# Designing a nanobody against a haloacid dehalogenase

The target is a haloacid dehalogenase from Phycisphaerae, possibly a single domain of it.

Target sequence: MLICFDLGEVLVRVQPNWSVALNLQVTEGDWSDLERAHQTGLIDREDFLVGMSRRLEVPVEAVAAAHDGWILGEMKGAVSLLAELQAAGHLTACLSNTCDCHWRVMKKWPIFRHLNHVYASHLLGAFKPEPSIYRAFSADIGIADDEIVFFDDRLLNVEAAASLGWQAIHLPVGADPVPRIRQALGASGLI

Starting nanobody, numbered sequentially along its chain: QVQLQESGGGLVQAGGSLRVSCAASGRSLRTYTLAWFRQAPGKEREFLAAMSVRGGTGYGDSVRGRFTISRDYAKNSVDLQLDGLRPEDTAVYYCAANLGLHITTDPEEYDYWGQGTQVTVSS

Co-folded model of the target and the binder:
Amino acid sequence: MLICFDLGEVLVRVQPNWSVALNLQVTEGDWSDLERAHQTGLIDREDFLVGMSRRLEVPVEAVAAAHDGWILGEMKGAVSLLAELQAAGHLTACLSNTCDCHWRVMKKWPIFRHLNHVYASHLLGAFKPEPSIYRAFSADIGIADDEIVFFDDRLLNVEAAASLGWQAIHLPVGADPVPRIRQALGASGLI
Amino acid sequence: QVQLQESGGGLVQAGGSLRVSCAASGRSLRTYTLAWFRQAPGKEREFLAAMSVRGGTGYGDSVRGRFTISRDYAKNSVDLQLDGLRPEDTAVYYCAANLGLHITTDPEEYDYWGQGTQVTVSS
Repeated sequence: MLICFDLGEVLVRVQPNWSVALNLQVTEGDWSDLERAHQTGLIDREDFLVGMSRRLEVPVEAVAAAHDGWILGEMKGAVSLLAELQAAGHLTACLSNTCDCHWRVMKKWPIFRHLNHVYASHLLGAFKPEPSIYRAFSADIGIADDEIVFFDDRLLNVEAAASLGWQAIHLPVGADPVPRIRQALGASGLI
Repeated sequence: QVQLQESGGGLVQAGGSLRVSCAASGRSLRTYTLAWFRQAPGKEREFLAAMSVRGGTGYGDSVRGRFTISRDYAKNSVDLQLDGLRPEDTAVYYCAANLGLHITTDPEEYDYWGQGTQVTVSS
């Protein structure tokens, strides 16, 4: 089987909202076009930071510190989980909506040495839950849709994967994801 | 882990052409920026060419117009076509991969390297 993971709230710890570090009460809708462009690789870190600095009326360096600080670290137990899945004969991958800013922070972390395949929205030029990102993933890997198990904290991403024939499992935010992943894989007889 | 293996090196006369190839195993190269470097004896590693994730290309000044980088997704490979070869092109040619969006000429930014293939250009 191929076991595919989201990063944020699944294998990677993140803050609930990166704007908290700026002491601002802002809505995510105010800059969704910039975030989408950044997450699909249409704009890079510098263009994103300048654009956000203008909209929030905050210095570029403050935006950078807050936005980069959204990434807190690897999820507890993620590396050992990936090593266990490999020992059980499974392939592992990630499929993440992420961006140039966050990718620069994360890409050298140990979890990426333990993933067989690494896919990110800004590198693929597509974004979950759009069907095209899932199709690009399965076509590139060459694995049947019904042989892909997918974990994501966002219900829309799970539903989109399931509609394409993936074994998609929703991990609601609120409890430690690694024990829940182990429980789901155990119930399926995969570990 | 991606493992890179170069091939296609050898001996060629000045003015000749050669194609070096780099095949990857362990991972798809689809999300990697790919590059070729070379190193002659007693010299620093020299940037030759790179291809970004989206297919944008960049070339070092010494090889612009003579070398052409290409990738083949089906073969999971990246190639460098070497045209108009000169004795000073004699070196070990290395392929490299970086899991990132942008081309870079800094060898320290590339996480994965092949073992190299020797190209020797006789006068």

Nothing here rests on measurement; every structure and outcome is predicted.

## 1. N98Y

What happens to predicted binding in the N98Y variant?

Result: It goes down. Binder N98, in CDR3, hydrogen-bonds to target K107. With tyrosine, no reliable pose emerges; the ring may be too bulky. The starting design remains the incumbent, the best so far.

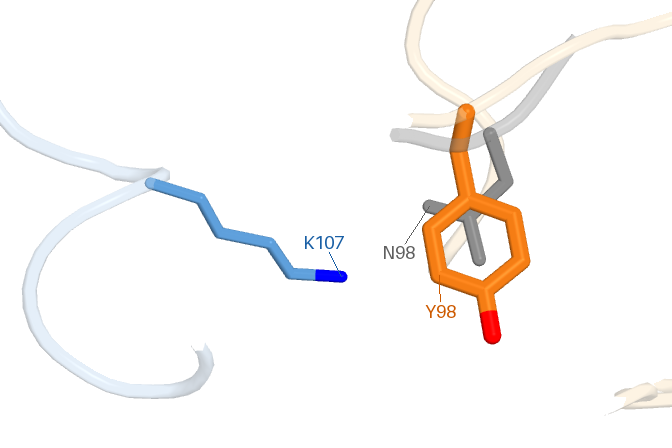
N98Y beside target K107, with the old side chain gray, the new one orange and target residues blue. Throughout, dashed lines are the polar contacts of just the one model drawn; the description keeps to bonds found in a majority of the models.

## 2. R27E/G100L

Is predicted binding lower or higher after R27E/G100L?

Result: Lower. Binder R27, in CDR1, hydrogen-bonds to the backbone of target F112, L115 and N116, while G100 in CDR3 only grazes target L123. The variant's placement is uncertain, and neither substitution can be blamed individually. Both are dropped.

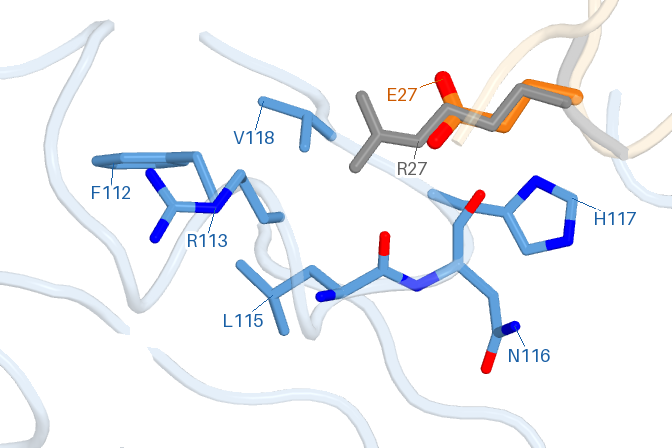
R27E, laid onto the earlier pose, near target F112, L115 and N116.

## 3. T31P

Is T31P predicted to be favourable or unfavourable for binding?

Result: Unfavourable. Binder T31, in CDR1, hydrogen-bonds to the target's V118 backbone and rests against Y119, L123 and L124. Proline yields no dependable pose, perhaps because its ring distorts the loop. Threonine stays.

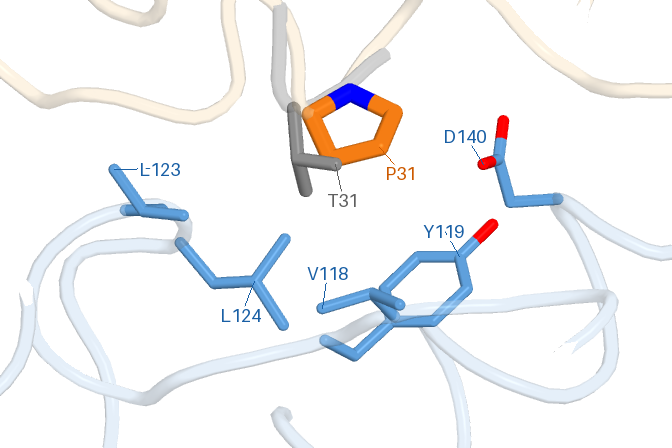
T31P with target V118, Y119, L123 and L124.

## 4. V53I/L101F

Following V53I/L101F, how does modelled binding compare with the incumbent's?

Result: It is worse. Binder V53 in CDR2 and L101 in CDR3 both lean on target L123. Enlarging them together may crowd that leucine, though the pose is too uncertain to show it. Neither substitution is kept.

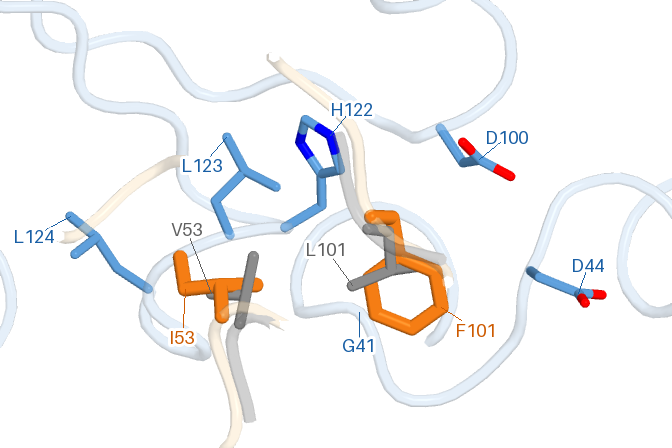
V53I/L101F with target G41, D44, H122 and L123.

## 5. R27E

Would R27E alone be expected to strengthen the binder's grip?

Result: No, it weakens the predicted grip, leaving no trustworthy pose. Binder R27 probably donates hydrogen bonds to the carbonyls of target F112, L115 and N116, which negatively charged glutamate cannot do. Arginine stays.

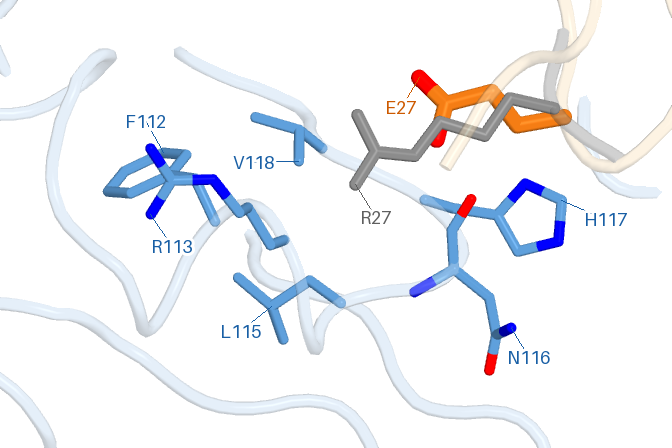
R27E near target F112, L115 and N116.

## 6. S28R

What happens to binding in the S28R variant?

Result: It likely goes up. Binder S28, in CDR1, hydrogen-bonds to target D140. Arginine forms a salt bridge with that aspartate, lies against it and hydrogen-bonds to its backbone. The charge pairing seems to outweigh binder R27's lost contacts with target N116. This variant becomes the incumbent.

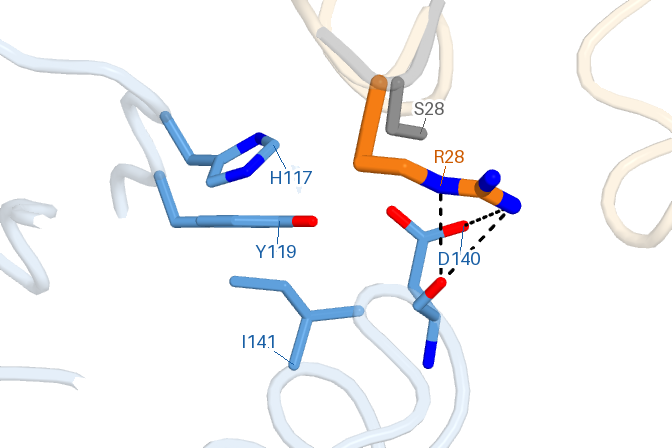
S28R with target H117, Y119 and D140.

## 7. N98I

Is predicted binding lower or higher after N98I?

Result: Lower. Isoleucine cannot reproduce the side-chain hydrogen bond from binder N98 to target K107, and the variant has no convincing pose. As with tyrosine, a less polar side chain seems a poor substitute. Asparagine stays.

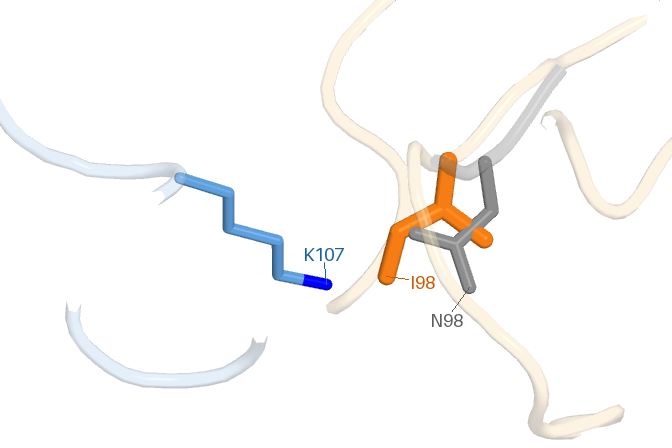
N98I beside target K107.

## 8. G100P

Is G100P favourable or unfavourable for modelled binding?

Result: Strongly unfavourable, with no reliable pose. Binder G100 merely brushes target K107 and L123, so its contacts explain little. CDR3 may need a backbone shape that glycine allows and proline forbids. The incumbent stands.

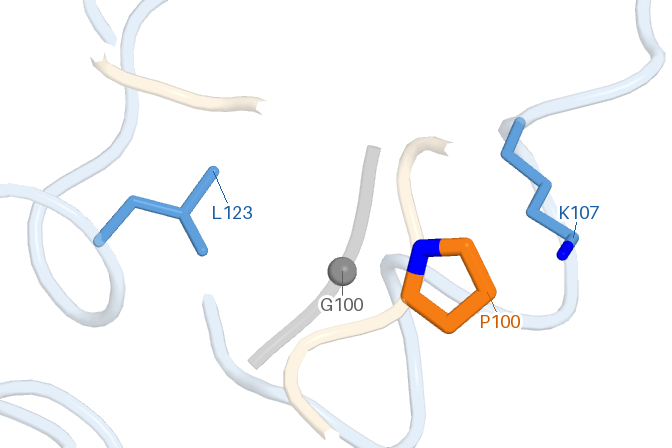
G100P with target K107 and L123.

## 9. G100K

Following G100K, how does the binder compare with the incumbent?

Result: It is predicted to bind far worse, and its placement is unresolved. Lysine would bring positive charge near target K107. Since uncharged proline also fares badly, however, a need for glycine's small size or flexibility is the simpler inference. Glycine stays.

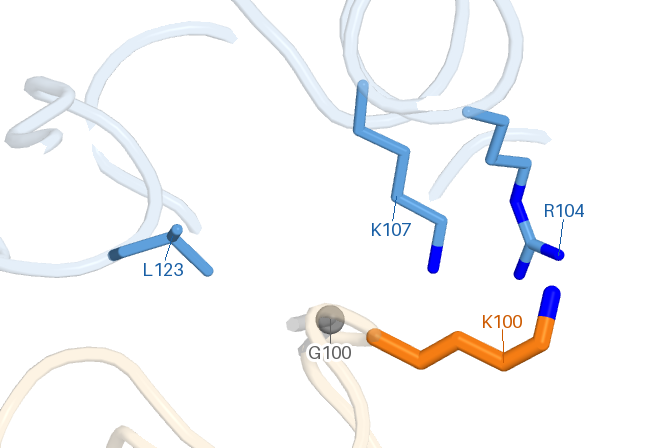
G100K, laid onto the earlier pose, near target R104, K107 and L123.

## 10. V53T

Would V53T strengthen the predicted grip on the target?

Result: No, it stays roughly where it was. Threonine preserves binder V53's contact with target L123 and adds a hydrogen bond to its backbone. The cost of burying a hydroxyl may cancel that gain. The incumbent keeps valine.

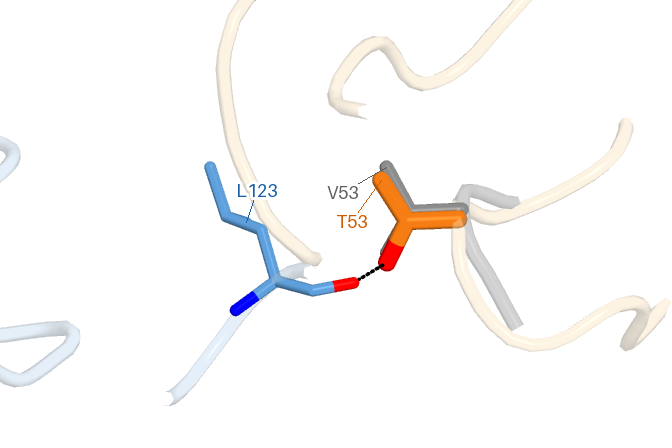
V53T against target L123.

## 11. T31V

What happens to predicted binding in the T31V variant?

Result: It rises sharply. Binder position 31 gives up its hydrogen bond to the target's V118 backbone and its contact with L124, but still sits against Y119 and L123. Binder R30 gains a hydrogen bond to the L123 backbone. Valine has threonine's shape with a methyl replacing the hydroxyl, which plausibly suits this hydrophobic patch better. This variant becomes the incumbent.

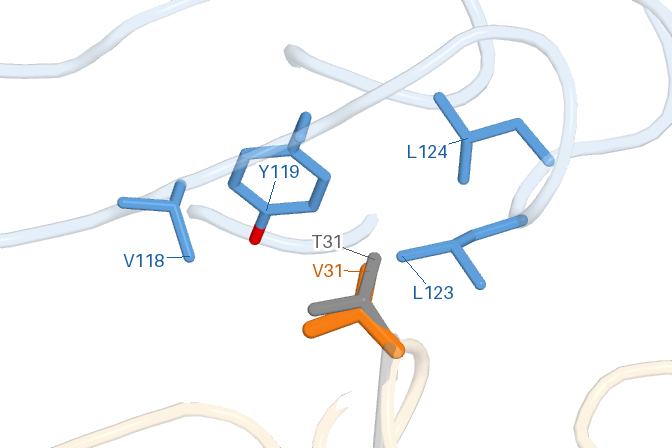
T31V with target V118, Y119, L123 and L124.

## 12. R30Q/V31M

Is modelled binding lower or higher after R30Q/V31M?

Result: Much lower, without a credible pose. In the incumbent, binder R30 hydrogen-bonds to the backbone of target L123 and L124 and touches L124 and D140, while V31 nestles against Y119 and L123. Losing the charge at 30, lengthening 31, or both could be responsible. The pair is dropped.

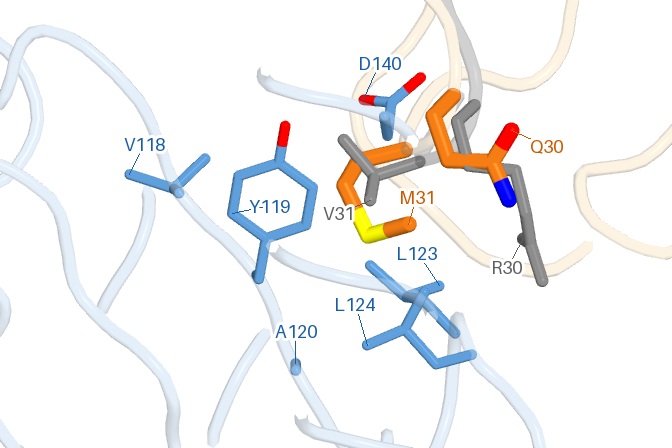
R30Q/V31M with target Y119, L123, L124 and D140.

## 13. V31L

Is V31L predicted to be favourable or unfavourable for binding?

Result: Very unfavourable, and the pose is uncertain. Leucine is hydrophobic too, but longer than valine and branched farther out. Taken with the other variants at binder position 31, this suggests that the space beside target Y119 and L123 suits a compact, beta-branched side chain. Valine stays.

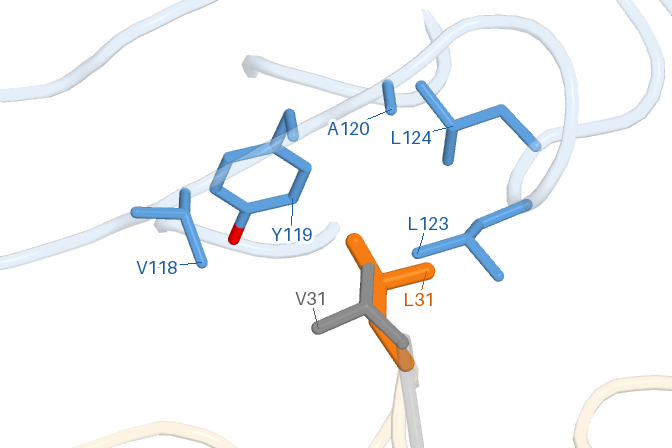
V31L with target Y119, L123 and L124.

## 14. R54H/L101M

Following R54H/L101M, how does predicted binding compare with the incumbent's?

Result: It is better. In CDR2, binder R54 hydrogen-bonds to the target's T40 backbone; histidine instead bonds to the H122 backbone and lies against L123. Binder L101 now touches target G41 and D44, and flexible methionine extends that reach to D100 and H122. Binder L99 loses a backbone hydrogen bond to target W103. Broader packing may explain the gain, but neither substitution is tested alone. Both enter the new incumbent.

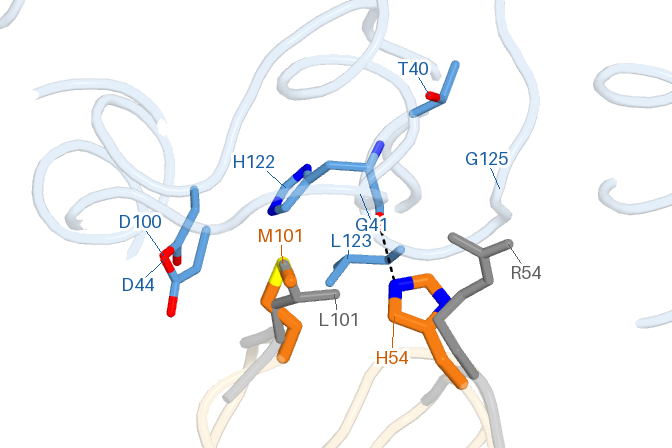
R54H/L101M with target T40, G41, D44, D100, H122 and L123.

## 15. G26P/N98S

Would G26P/N98S be expected to strengthen the binder's grip?

Result: No, it weakens the predicted grip. Binder position 26, in CDR1, hardly meets the target either way, and S98 loses asparagine's hydrogen bond to target K107. Binder L99 regains its backbone bond to target W103, but loses one to K107 and its packing against W103 and V118. A new salt bridge from binder D111 to K107 apparently does not compensate. The effects cannot be separated, and both substitutions are dropped.

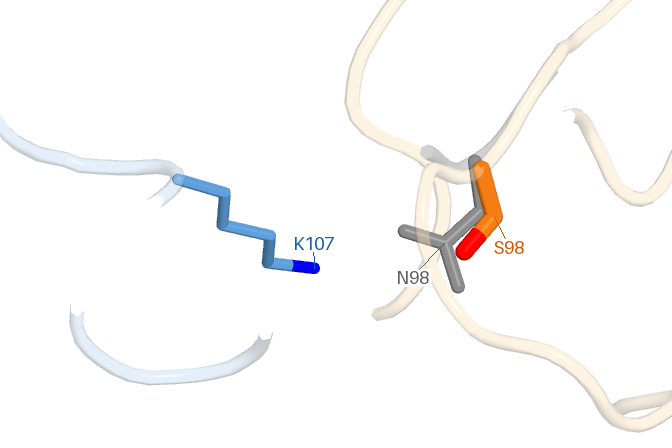
N98S beside target K107.

## 16. R28Y/N98Y

What happens to binding in the R28Y/N98Y variant?

Result: It likely falls steeply, with no dependable pose. Tyrosine cannot form binder R28's salt bridge with target D140, and it also replaces N98, the partner of target K107. N98Y was already unfavourable alone, so R28Y's share is unclear. The incumbent stands.

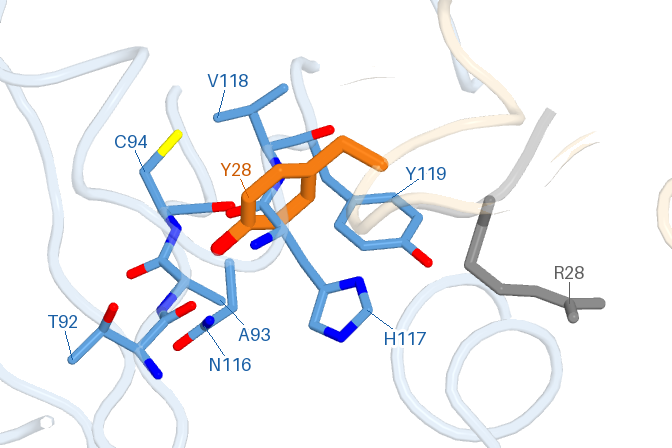
R28Y, laid onto the earlier pose, near target N116, H117, V118 and Y119.

## 17. R27S

Is predicted binding lower or higher after R27S?

Result: Much lower. In the incumbent, binder R27 hydrogen-bonds to the backbone of target F112, L115 and N116 and rests on V118. Serine retains only the N116 bond. Together with R27E, this suggests that arginine's reach and multiple donors matter. Arginine stays.

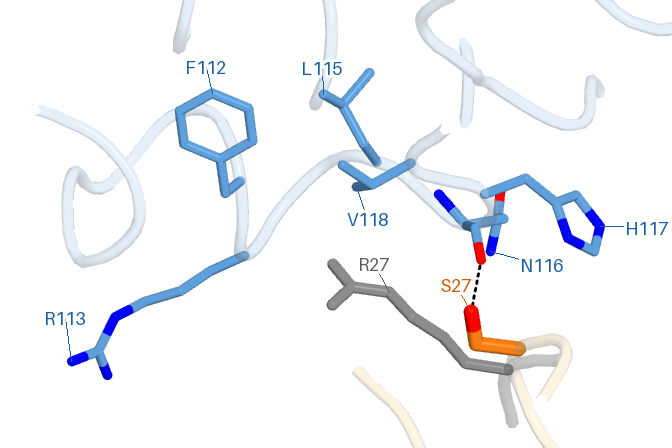
R27S with target F112, L115, N116 and V118.

## What this target wants from a binder

The best design carries S28R/T31V/R54H/L101M. It is predicted to bind far better than the start, with a confidently modelled interface.

Final sequence: QVQLQESGGGLVQAGGSLRVSCAASGRRLRVYTLAWFRQAPGKEREFLAAMSVHGGTGYGDSVRGRFTISRDYAKNSVDLQLDGLRPEDTAVYYCAANLGMHITTDPEEYDYWGQGTQVTVSS

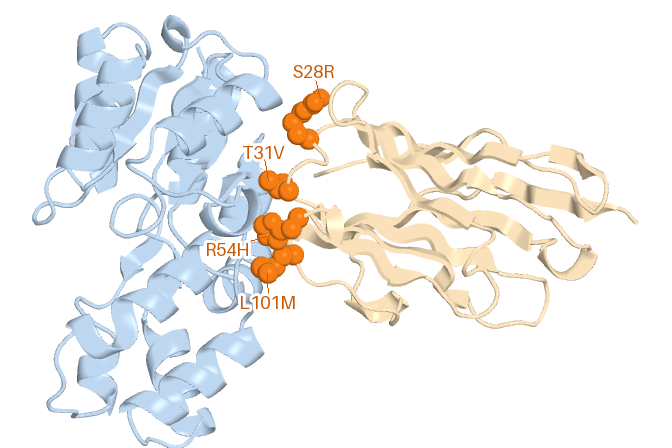
The whole final complex, with the target pale blue, the binder pale orange and side chains that differ from the start as orange spheres.

In CDR1, the predictions favour arginine at binder position 27 for the target backbone at F112, L115 and N116, and arginine at 28 for target D140. Binder R30 supports these beside target L123 and L124, though it is never changed alone. Position 31 does best with compact, nonpolar valine against target Y119 and L123.

In CDR2, valine and threonine serve about equally at 53, next to target L123. The predictions favour binder H54 and M101 as a pair, together covering target G41, D44, D100, H122 and L123. Elsewhere in CDR3, they favour asparagine at 98 for target K107 and glycine at 100. Binder L99, never varied, contacts target W103, K107 and V118.

The predictions argue against an acidic or short side chain at binder position 27, proline or longer side chains at 31, bulky or hydrophobic residues at 98, proline or lysine at 100, and enlarging 53 and 101 together to isoleucine and phenylalanine.